Mutating a minibinder against an HTH tetR-type domain-containing protein

Target, an HTH tetR-type domain-containing protein: MSTTGRRPDAAQNRTRIVEAARAALAESQHVHLNEIAKRAGVGQGTLYRNFSNREALLAEVYRRDVDELVAAATDLLAAHEPGEALRKWLDRVIDYAEVKRGVLAALEPEAWQDLVAHSHNPIEGALGLLLDAAKAAGSIRTDVGARGVLLLIAYLSRVRHDEWEAMARPLMNVIFDGLRRQGADG

Starting binder: SEENFDGLDDDEVFEAMLAIELPMIFLGPERPDGSNLFDLHRDPSTAYGRLFDRYKEVWRREQAQ

Folding the sequences together gives this model.
Amino acid sequence: MSTTGRRPDAAQNRTRIVEAARAALAESQHVHLNEIAKRAGVGQGTLYRNFSNREALLAEVYRRDVDELVAAATDLLAAHEPGEALRKWLDRVIDYAEVKRGVLAALEPEAWQDLVAHSHNPIEGALGLLLDAAKAAGSIRTDVGARGVLLLIAYLSRVRHDEWEAMARPLMNVIFDGLRRQGADG
Amino acid sequence: SEENFDGLDDDEVFEAMLAIELPMIFLGPERPDGSNLFDLHRDPSTAYGRLFDRYKEVWRREQAQ
């Protein structure tokens, strides 16, 4: 009798490879396909069948992270009060930003530019959704929009890997404290 | 005043490009004055264009092993 998971399909292998690449990128700016295959527990032939080259794999890591971050906005609003949803979403941004230094360093420079030129708008849209809900709920100040918050969180792009634990989350706490509505509920 | 990257060594070129490119994951390539950073990178008469050309050379050398 067959059991579930006995023959994982191509989508499961593709996801394992992407997650292995994501983990490697969080650790290092230099990423090699053979190390990703080893980390994913797949043969190099299986990796090549899923991703014809390193650039294709890294672009998929980027696109998947963007899609997950965008989807998280609605999922978090469905599960939490809007201010809490916003905070949890910003925590997710910390995790994704950690990986992006590695993606930039690994991609051919013009490939990176092409990738980011078309992908940043969904992130701003997701943040706008969270901000609108939190403003309507009275949880945050009304005078800072999605673009302003994006300017504030851009600091994540400049925190080095060896500073990450000490700086990324504590500075996000400062930003979120600044967004919270003061004094109205006392 | 004008940006100037001409005195940077290879490691500094790499870090300058990371500092310029990574914020675009949140902010996109459009600068406050309406110019597009990617267009500036393609124009070798600008500081950004010269920096980008240097960065491509540094990156290429590091990948060629």
């Amino acid at each position: 009798m067959s059991t579930t998971g006995r023959r994982p399909d191509a989508a499961q292998n593709r996801t394992r490879i992407v997650e292995a690449a994501r983990a490697a990128l969080a650790e290092s700016q230099h990423v090699h396909l053979n190390e990703i295959a080893k980390r994913a527990g797949v043969g190099q032939g299986t990796l090549y069948r899923n991703f014809s080259n390193r650039e294709a794999l890294l672009a998929e890591v980027y696109r998947r992270d963007v899609d997950e971050l965008v989807a998280a906005a609605t999922d978090l609003l469905a599960a939490h009060e809007p201010g809490e949803a916003l905070r949890k979403w910003l925590d997710r941004v910390i995790d994704y930003a950690e990986v992006k230094r590695g993606v930039l360093a690994a991609l051919e420079p013009e490939a990176w530019q092409d990738l980011v030129a078309h992908s940043h708008n969904p992130i701003e849209g997701a943040l706008g959704l969270l901000l609108d809900a939190a403003k309507a709920a009275g949880s945050i100040r009304t005078d800072v929009g999605a673009r302003g918050v994006l300017l504030l969180i851009a600091y994540l792009s400049r925190v080095r890997h060896d500073e990450w634990e000490a700086m990324a989350r504590p500075l996000m706490n400062v930003i979120f404290d600044g967004l919270r509505r003061q004094g109205a509920d006392g | 005043s004008e940006e100037n990257f001409d005195g940077l060594d290879d490691d500094e070129v790499f870090e300058a490009m990371l500092a310029i490119e990574l914020p675009m994951i949140f902010l996109g390539p459009e600068r406050p004055d309406g110019s597009n950073l990617f267009d500036l990178h393609r124009d070798p008469s600008t500081a950004y264009g010269r920096l980008f050309d240097r960065y491509k050379e540094v990156w290429r050398r590091e990948q060629a092993q």

All structures and binding effects described here were computed, not measured in the laboratory.

Predicted engagement of the target by the p.Glu15Arg, p.Leu22Val variant waned. In the binder's first helix, Glu15 had formed a salt bridge with target Arg101, while Leu22 lay against target Lys100, Arg101, Leu104 and Ser157. The variant could not be placed reliably; charge repulsion and valine's shorter reach were both plausible causes.

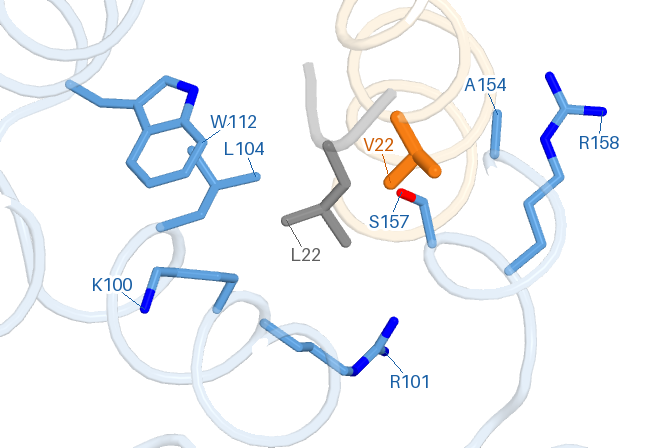
Mutation p.Leu22Val, overlaid on the earlier pose near Lys100, Arg101 and Leu104, with the old side chain gray, the new orange and target residues blue. Only one of the repeated predictions is pictured each time, with dashes for its possible hydrogen bonds; the discussion ignores those that don't recur across predictions.

For p.Glu62Gln with p.Gln63Tyr, computed binding was on par with the incumbent's. In the binder's third helix, residue 62 still only grazed target His30, and Tyr63 settled against that histidine where glutamine had brushed target Arg54 and Ala105. These positions appeared peripheral, and neither mutation was kept.

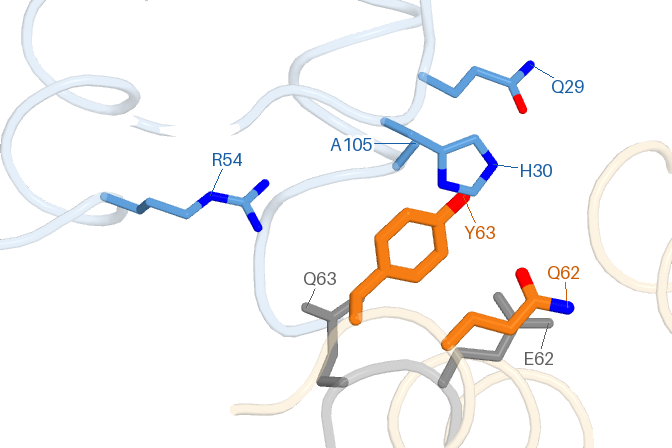
Mutations p.Gln63Tyr and p.Glu62Gln with target Gln29, His30, Arg54 and Ala105.

Carrying p.Met24His and p.Trp59Lys, the binder was impaired in predicted binding and had no dependable pose. Its Met24 had scarcely met the target, but Trp59 had covered target Ala106 through Pro109 and hydrogen-bonded to the backbone of Ala105 and Leu107. Losing that broad ring seemed the likelier cause.

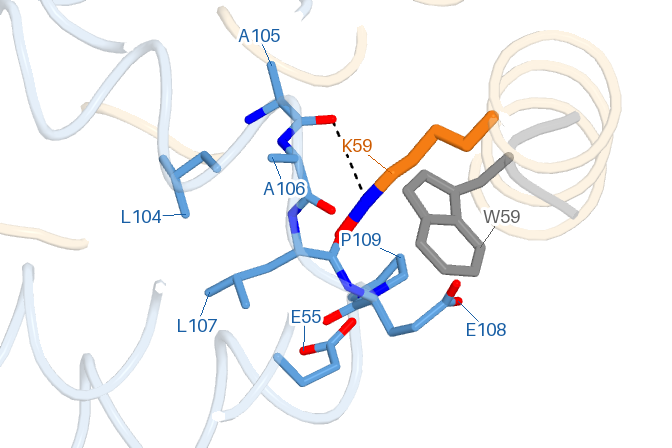
Mutation p.Trp59Lys beside target residues Leu104 through Pro109.

Modelled engagement by the p.Leu27Met, p.Glu30Ser variant declined, and its placement was uncertain. Binder Leu27 had nestled against target Arg147, Leu150 and Leu151, with a backbone hydrogen bond to Arg147, whereas Glu30, in a loop, had no stable partner. Flexible methionine may have fitted this patch less well.

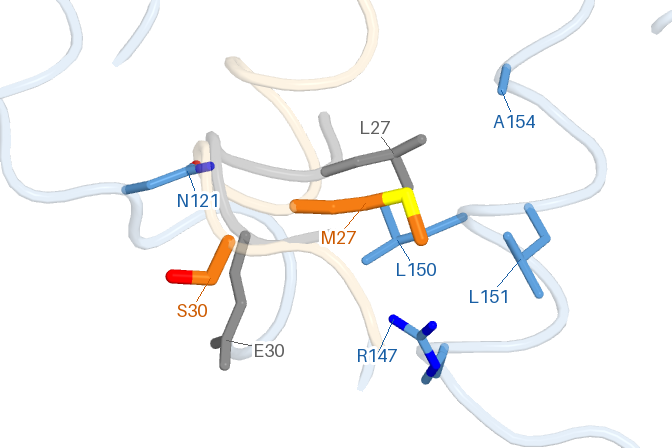
Mutations p.Leu27Met and p.Glu30Ser with target Arg147, Leu150 and Leu151.

The p.Ile25Ser, p.His41Tyr variant was expected to bind about as well as the incumbent. Binder residue 25 kept target Lys100, lost Trp112 and gained a backbone hydrogen bond to Ser119. In the second helix, Tyr41 rested on target Gln113, to which histidine had hydrogen-bonded. The exchanges may have balanced out, and the starting design remained the incumbent.

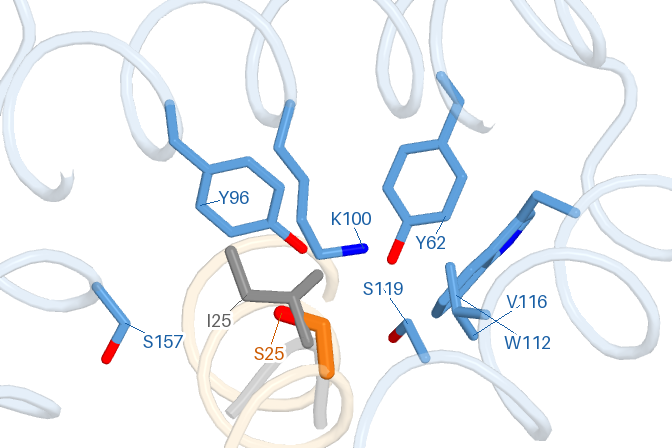
Mutation p.Ile25Ser near target Lys100, Trp112 and Ser119.

With p.Ala19Trp and p.Ile25Lys, predicted binding suffered and no credible pose emerged. Binder Ala19 had just reached target Arg158, and Ile25 had leaned on target Lys100 and Trp112. Tryptophan may have been too bulky, or the new lysine repelled by Lys100.

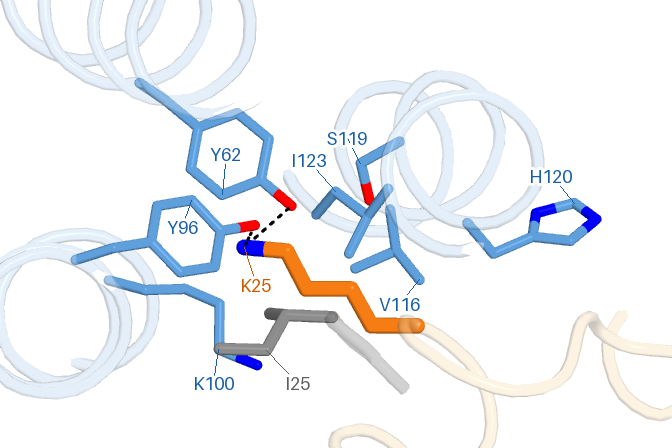
Mutation p.Ile25Lys among target Tyr62, Tyr96, Lys100 and Val116.

Computed engagement by the p.Phe26Ile, p.Pro29Lys variant weakened, leaving its position unresolved. Binder Phe26 had occupied a hydrophobic pocket of target Val93, Leu150, Ile153 and Ala154, while the loop residue Pro29 only skimmed target His120. Isoleucine probably filled the pocket poorly, though removing proline could also have loosened the loop.

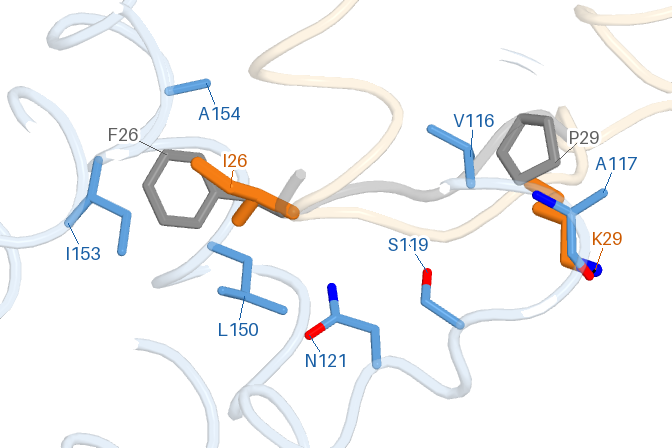
Mutations p.Phe26Ile and p.Pro29Lys with target Asn121, Leu150, Ile153 and Ala154.

For p.Ala19Thr with p.Phe26Tyr, predicted binding was stronger than the incumbent's, and both mutations were carried forward. Binder Tyr26 held the same pocket as phenylalanine, Thr19 still only grazed target Arg158, and Ile25 picked up target Tyr62. Retaining an aromatic ring evidently suited the pocket, but such similar contacts did little to explain the gain.

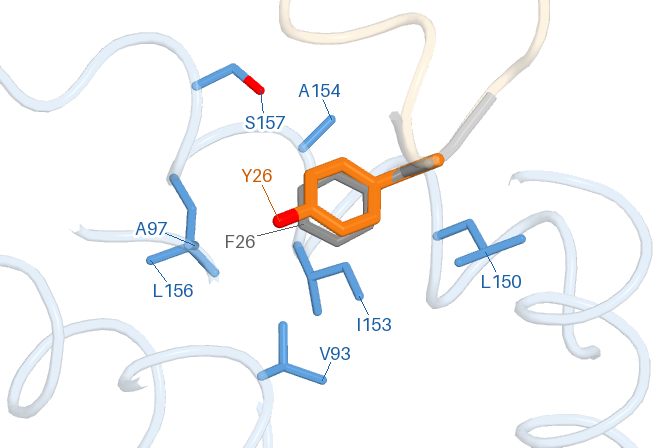
Mutation p.Phe26Tyr among target Val93, Leu150, Ile153 and Ala154.

Carrying p.Leu22Asp and p.Leu27Val, the binder was severely impaired in modelled binding and could not be docked convincingly. Both leucines had made nonpolar contacts, Leu22 around target Leu104 and Trp112, and Leu27 around target Leu150 and Leu151. Burying aspartate was probably costly despite the basic residues nearby, and valine may have fallen short.

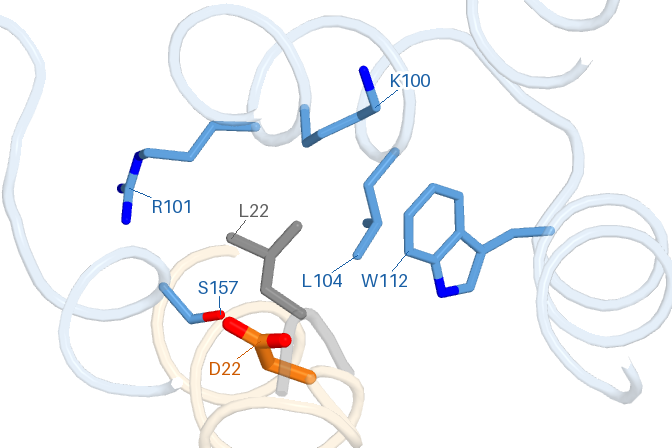
Mutation p.Leu22Asp, overlaid on the earlier pose near target Lys100, Arg101, Leu104 and Trp112.

Predicted engagement by the p.Leu27Ile, p.Phe52Leu variant fell sharply, with no trustworthy pose. Binder Phe52, in the third helix, had lain across target Pro109, Glu110 and Gln113, and leucine offered no flat ring to replace it. Isoleucine preserved hydrophobicity at binder position 27, so leucine's particular shape may have mattered, although it was never replaced alone.

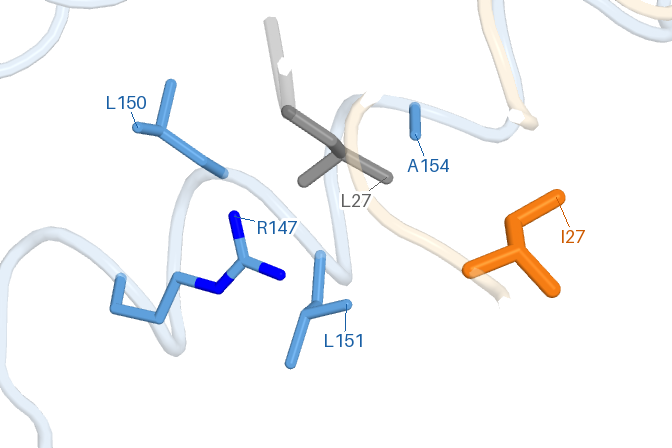
Mutation p.Leu27Ile, overlaid on the earlier pose beside target Arg147, Leu150 and Leu151.

The p.Leu22Phe, p.Tyr55Arg variant was predicted to bind far more weakly than the incumbent. Its arrangement on the target was doubtful. Phenylalanine may have crowded the space binder Leu22 occupied beside target Leu104, while arginine removed the ring that binder Tyr55 had laid against target Pro109.

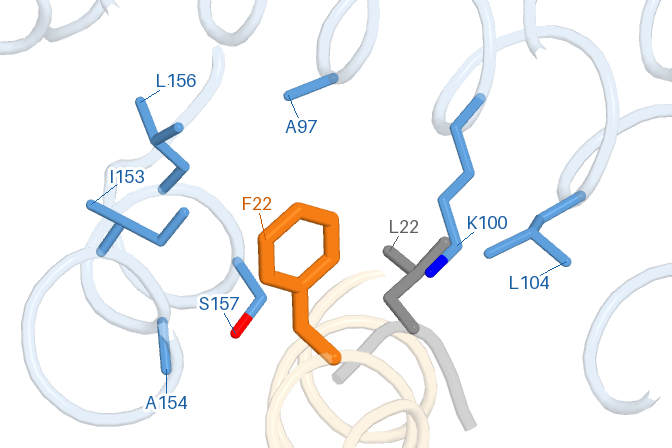
Mutation p.Leu22Phe near target Ala97, Lys100, Leu104 and Ser157.

With p.Glu21Lys and p.Leu22Phe, the binder was impaired in computed binding. Its Lys21 still touched target Trp112 but lost glutamate's hydrogen bonds to Trp112 and Gln113 and its contact with Leu104. Binder Phe22 left target Arg101, Leu104 and Trp112 for Ala97 and Leu156. Phenylalanine could therefore be accommodated, hinting that losing Tyr55 had contributed to the previous, larger drop.

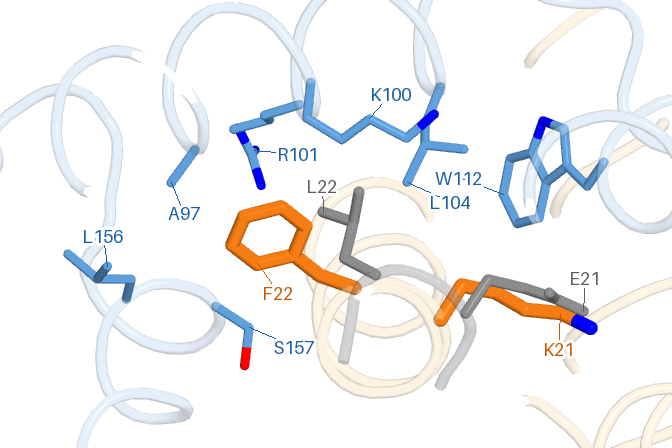
Mutations p.Leu22Phe and p.Glu21Lys with target Ala97, Lys100, Trp112 and Leu156.

Modelled engagement by the p.Pro23Gln, p.Phe52Tyr variant intensified, making it the incumbent. Binder Pro23 had simply rested on target Ser157; glutamine hydrogen-bonded to it and contacted Ala154. Binder Tyr52 gave up target Glu110 and Gln113 but stayed on Pro109 and hydrogen-bonded to its backbone. Either new bond, or relieving the first helix of a proline, could have outweighed the hydrogen bonds lost elsewhere to target Gln113.

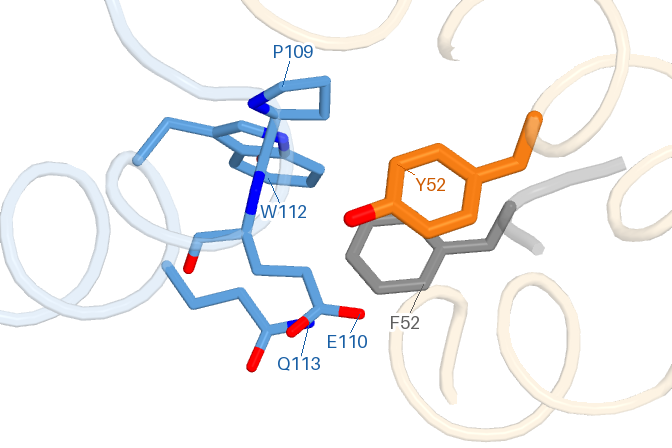
Mutation p.Phe52Tyr beside target Pro109, Glu110, Trp112 and Gln113.

For p.Leu18Ile with p.Tyr26Arg, predicted binding was much weaker than the incumbent's, and no pose was well supported. Binder Leu18 had covered target Arg101, Leu104 and Ala105, and Tyr26 had filled its pocket, by then including target Ile123. Putting a charge among those hydrophobic side chains was probably the greater insult.

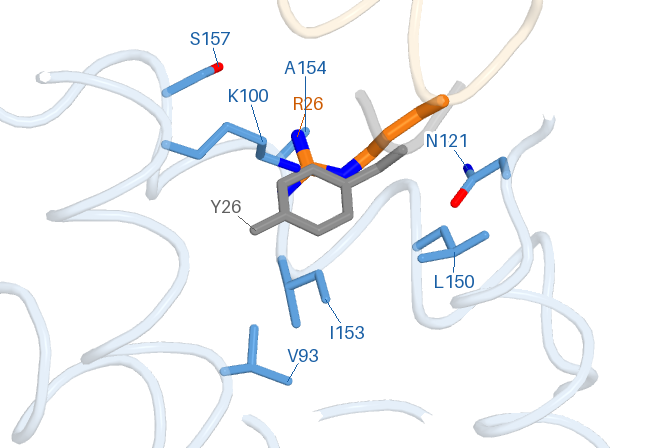
Mutation p.Tyr26Arg near target Val93, Leu150, Ile153 and Ala154.

Carrying p.Glu21Val and p.Glu62Arg, the binder was improved in predicted binding, and both mutations were retained. Binder Val21 traded glutamate's hydrogen bond to target Trp112 for nonpolar contact with both Leu104 and Trp112, which binder Tyr55 now also reached. Arg62 merely brushed target Gln29 and His30. Valine on a hydrophobic surface was the readier explanation, though the pair was never separated.

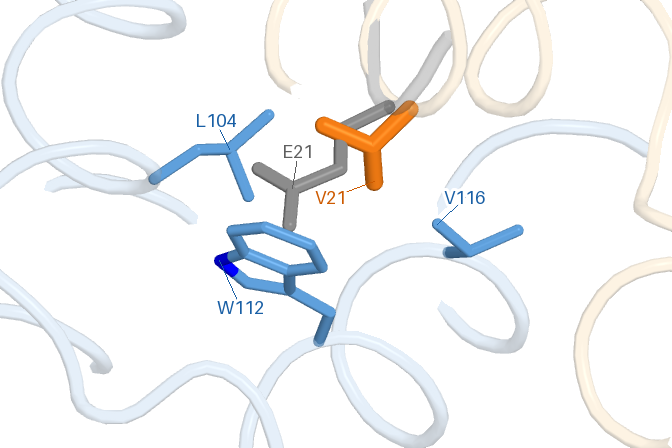
Mutation p.Glu21Val with target Leu104, Trp112 and Val116.

That variant was the best overall. It combined p.Ala19Thr, p.Glu21Val, p.Pro23Gln, p.Phe26Tyr, p.Phe52Tyr and p.Glu62Arg, and was predicted to bind far better than the start, with a confidently modelled interface.

Final binder: SEENFDGLDDDEVFEAMLTIVLQMIYLGPERPDGSNLFDLHRDPSTAYGRLYDRYKEVWRRRQAQ

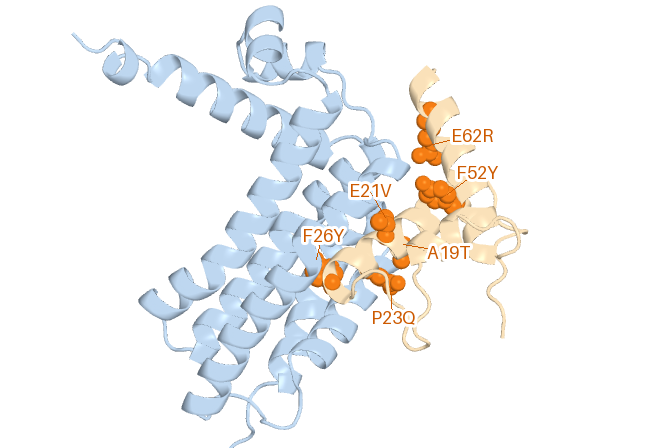
The final complex, with the target pale blue, the binder pale orange and side chains differing from the start as orange spheres.

As all mutations came in pairs, individual preferences remained inferences. In the binder's first helix, the predictions favored an aromatic ring at 26 for the pocket around target Val93 and Ile153, leucine at 27 against Leu150 and Leu151, and Leu18, Val21 and Leu22 around target Leu104. Polar groups suited the margins: binder Glu15 paired with target Arg101, while Thr19 and Gln23 ended up hydrogen-bonded to the backbone of target Ser157 and Ala154, respectively. In the third helix, the predictions favored aromatic Tyr52, Tyr55 and Trp59 around target Pro109, with the tyrosines also reaching Trp112.

Binder positions 41, 62 and 63 appeared tolerant, and 25 accepted serine. The predictions argued against reversing the charge at 15, introducing charge at 22 or 26, swapping Leu22 or Leu27 even for other hydrophobic residues, and stripping the rings from 26, 52, 55 or 59.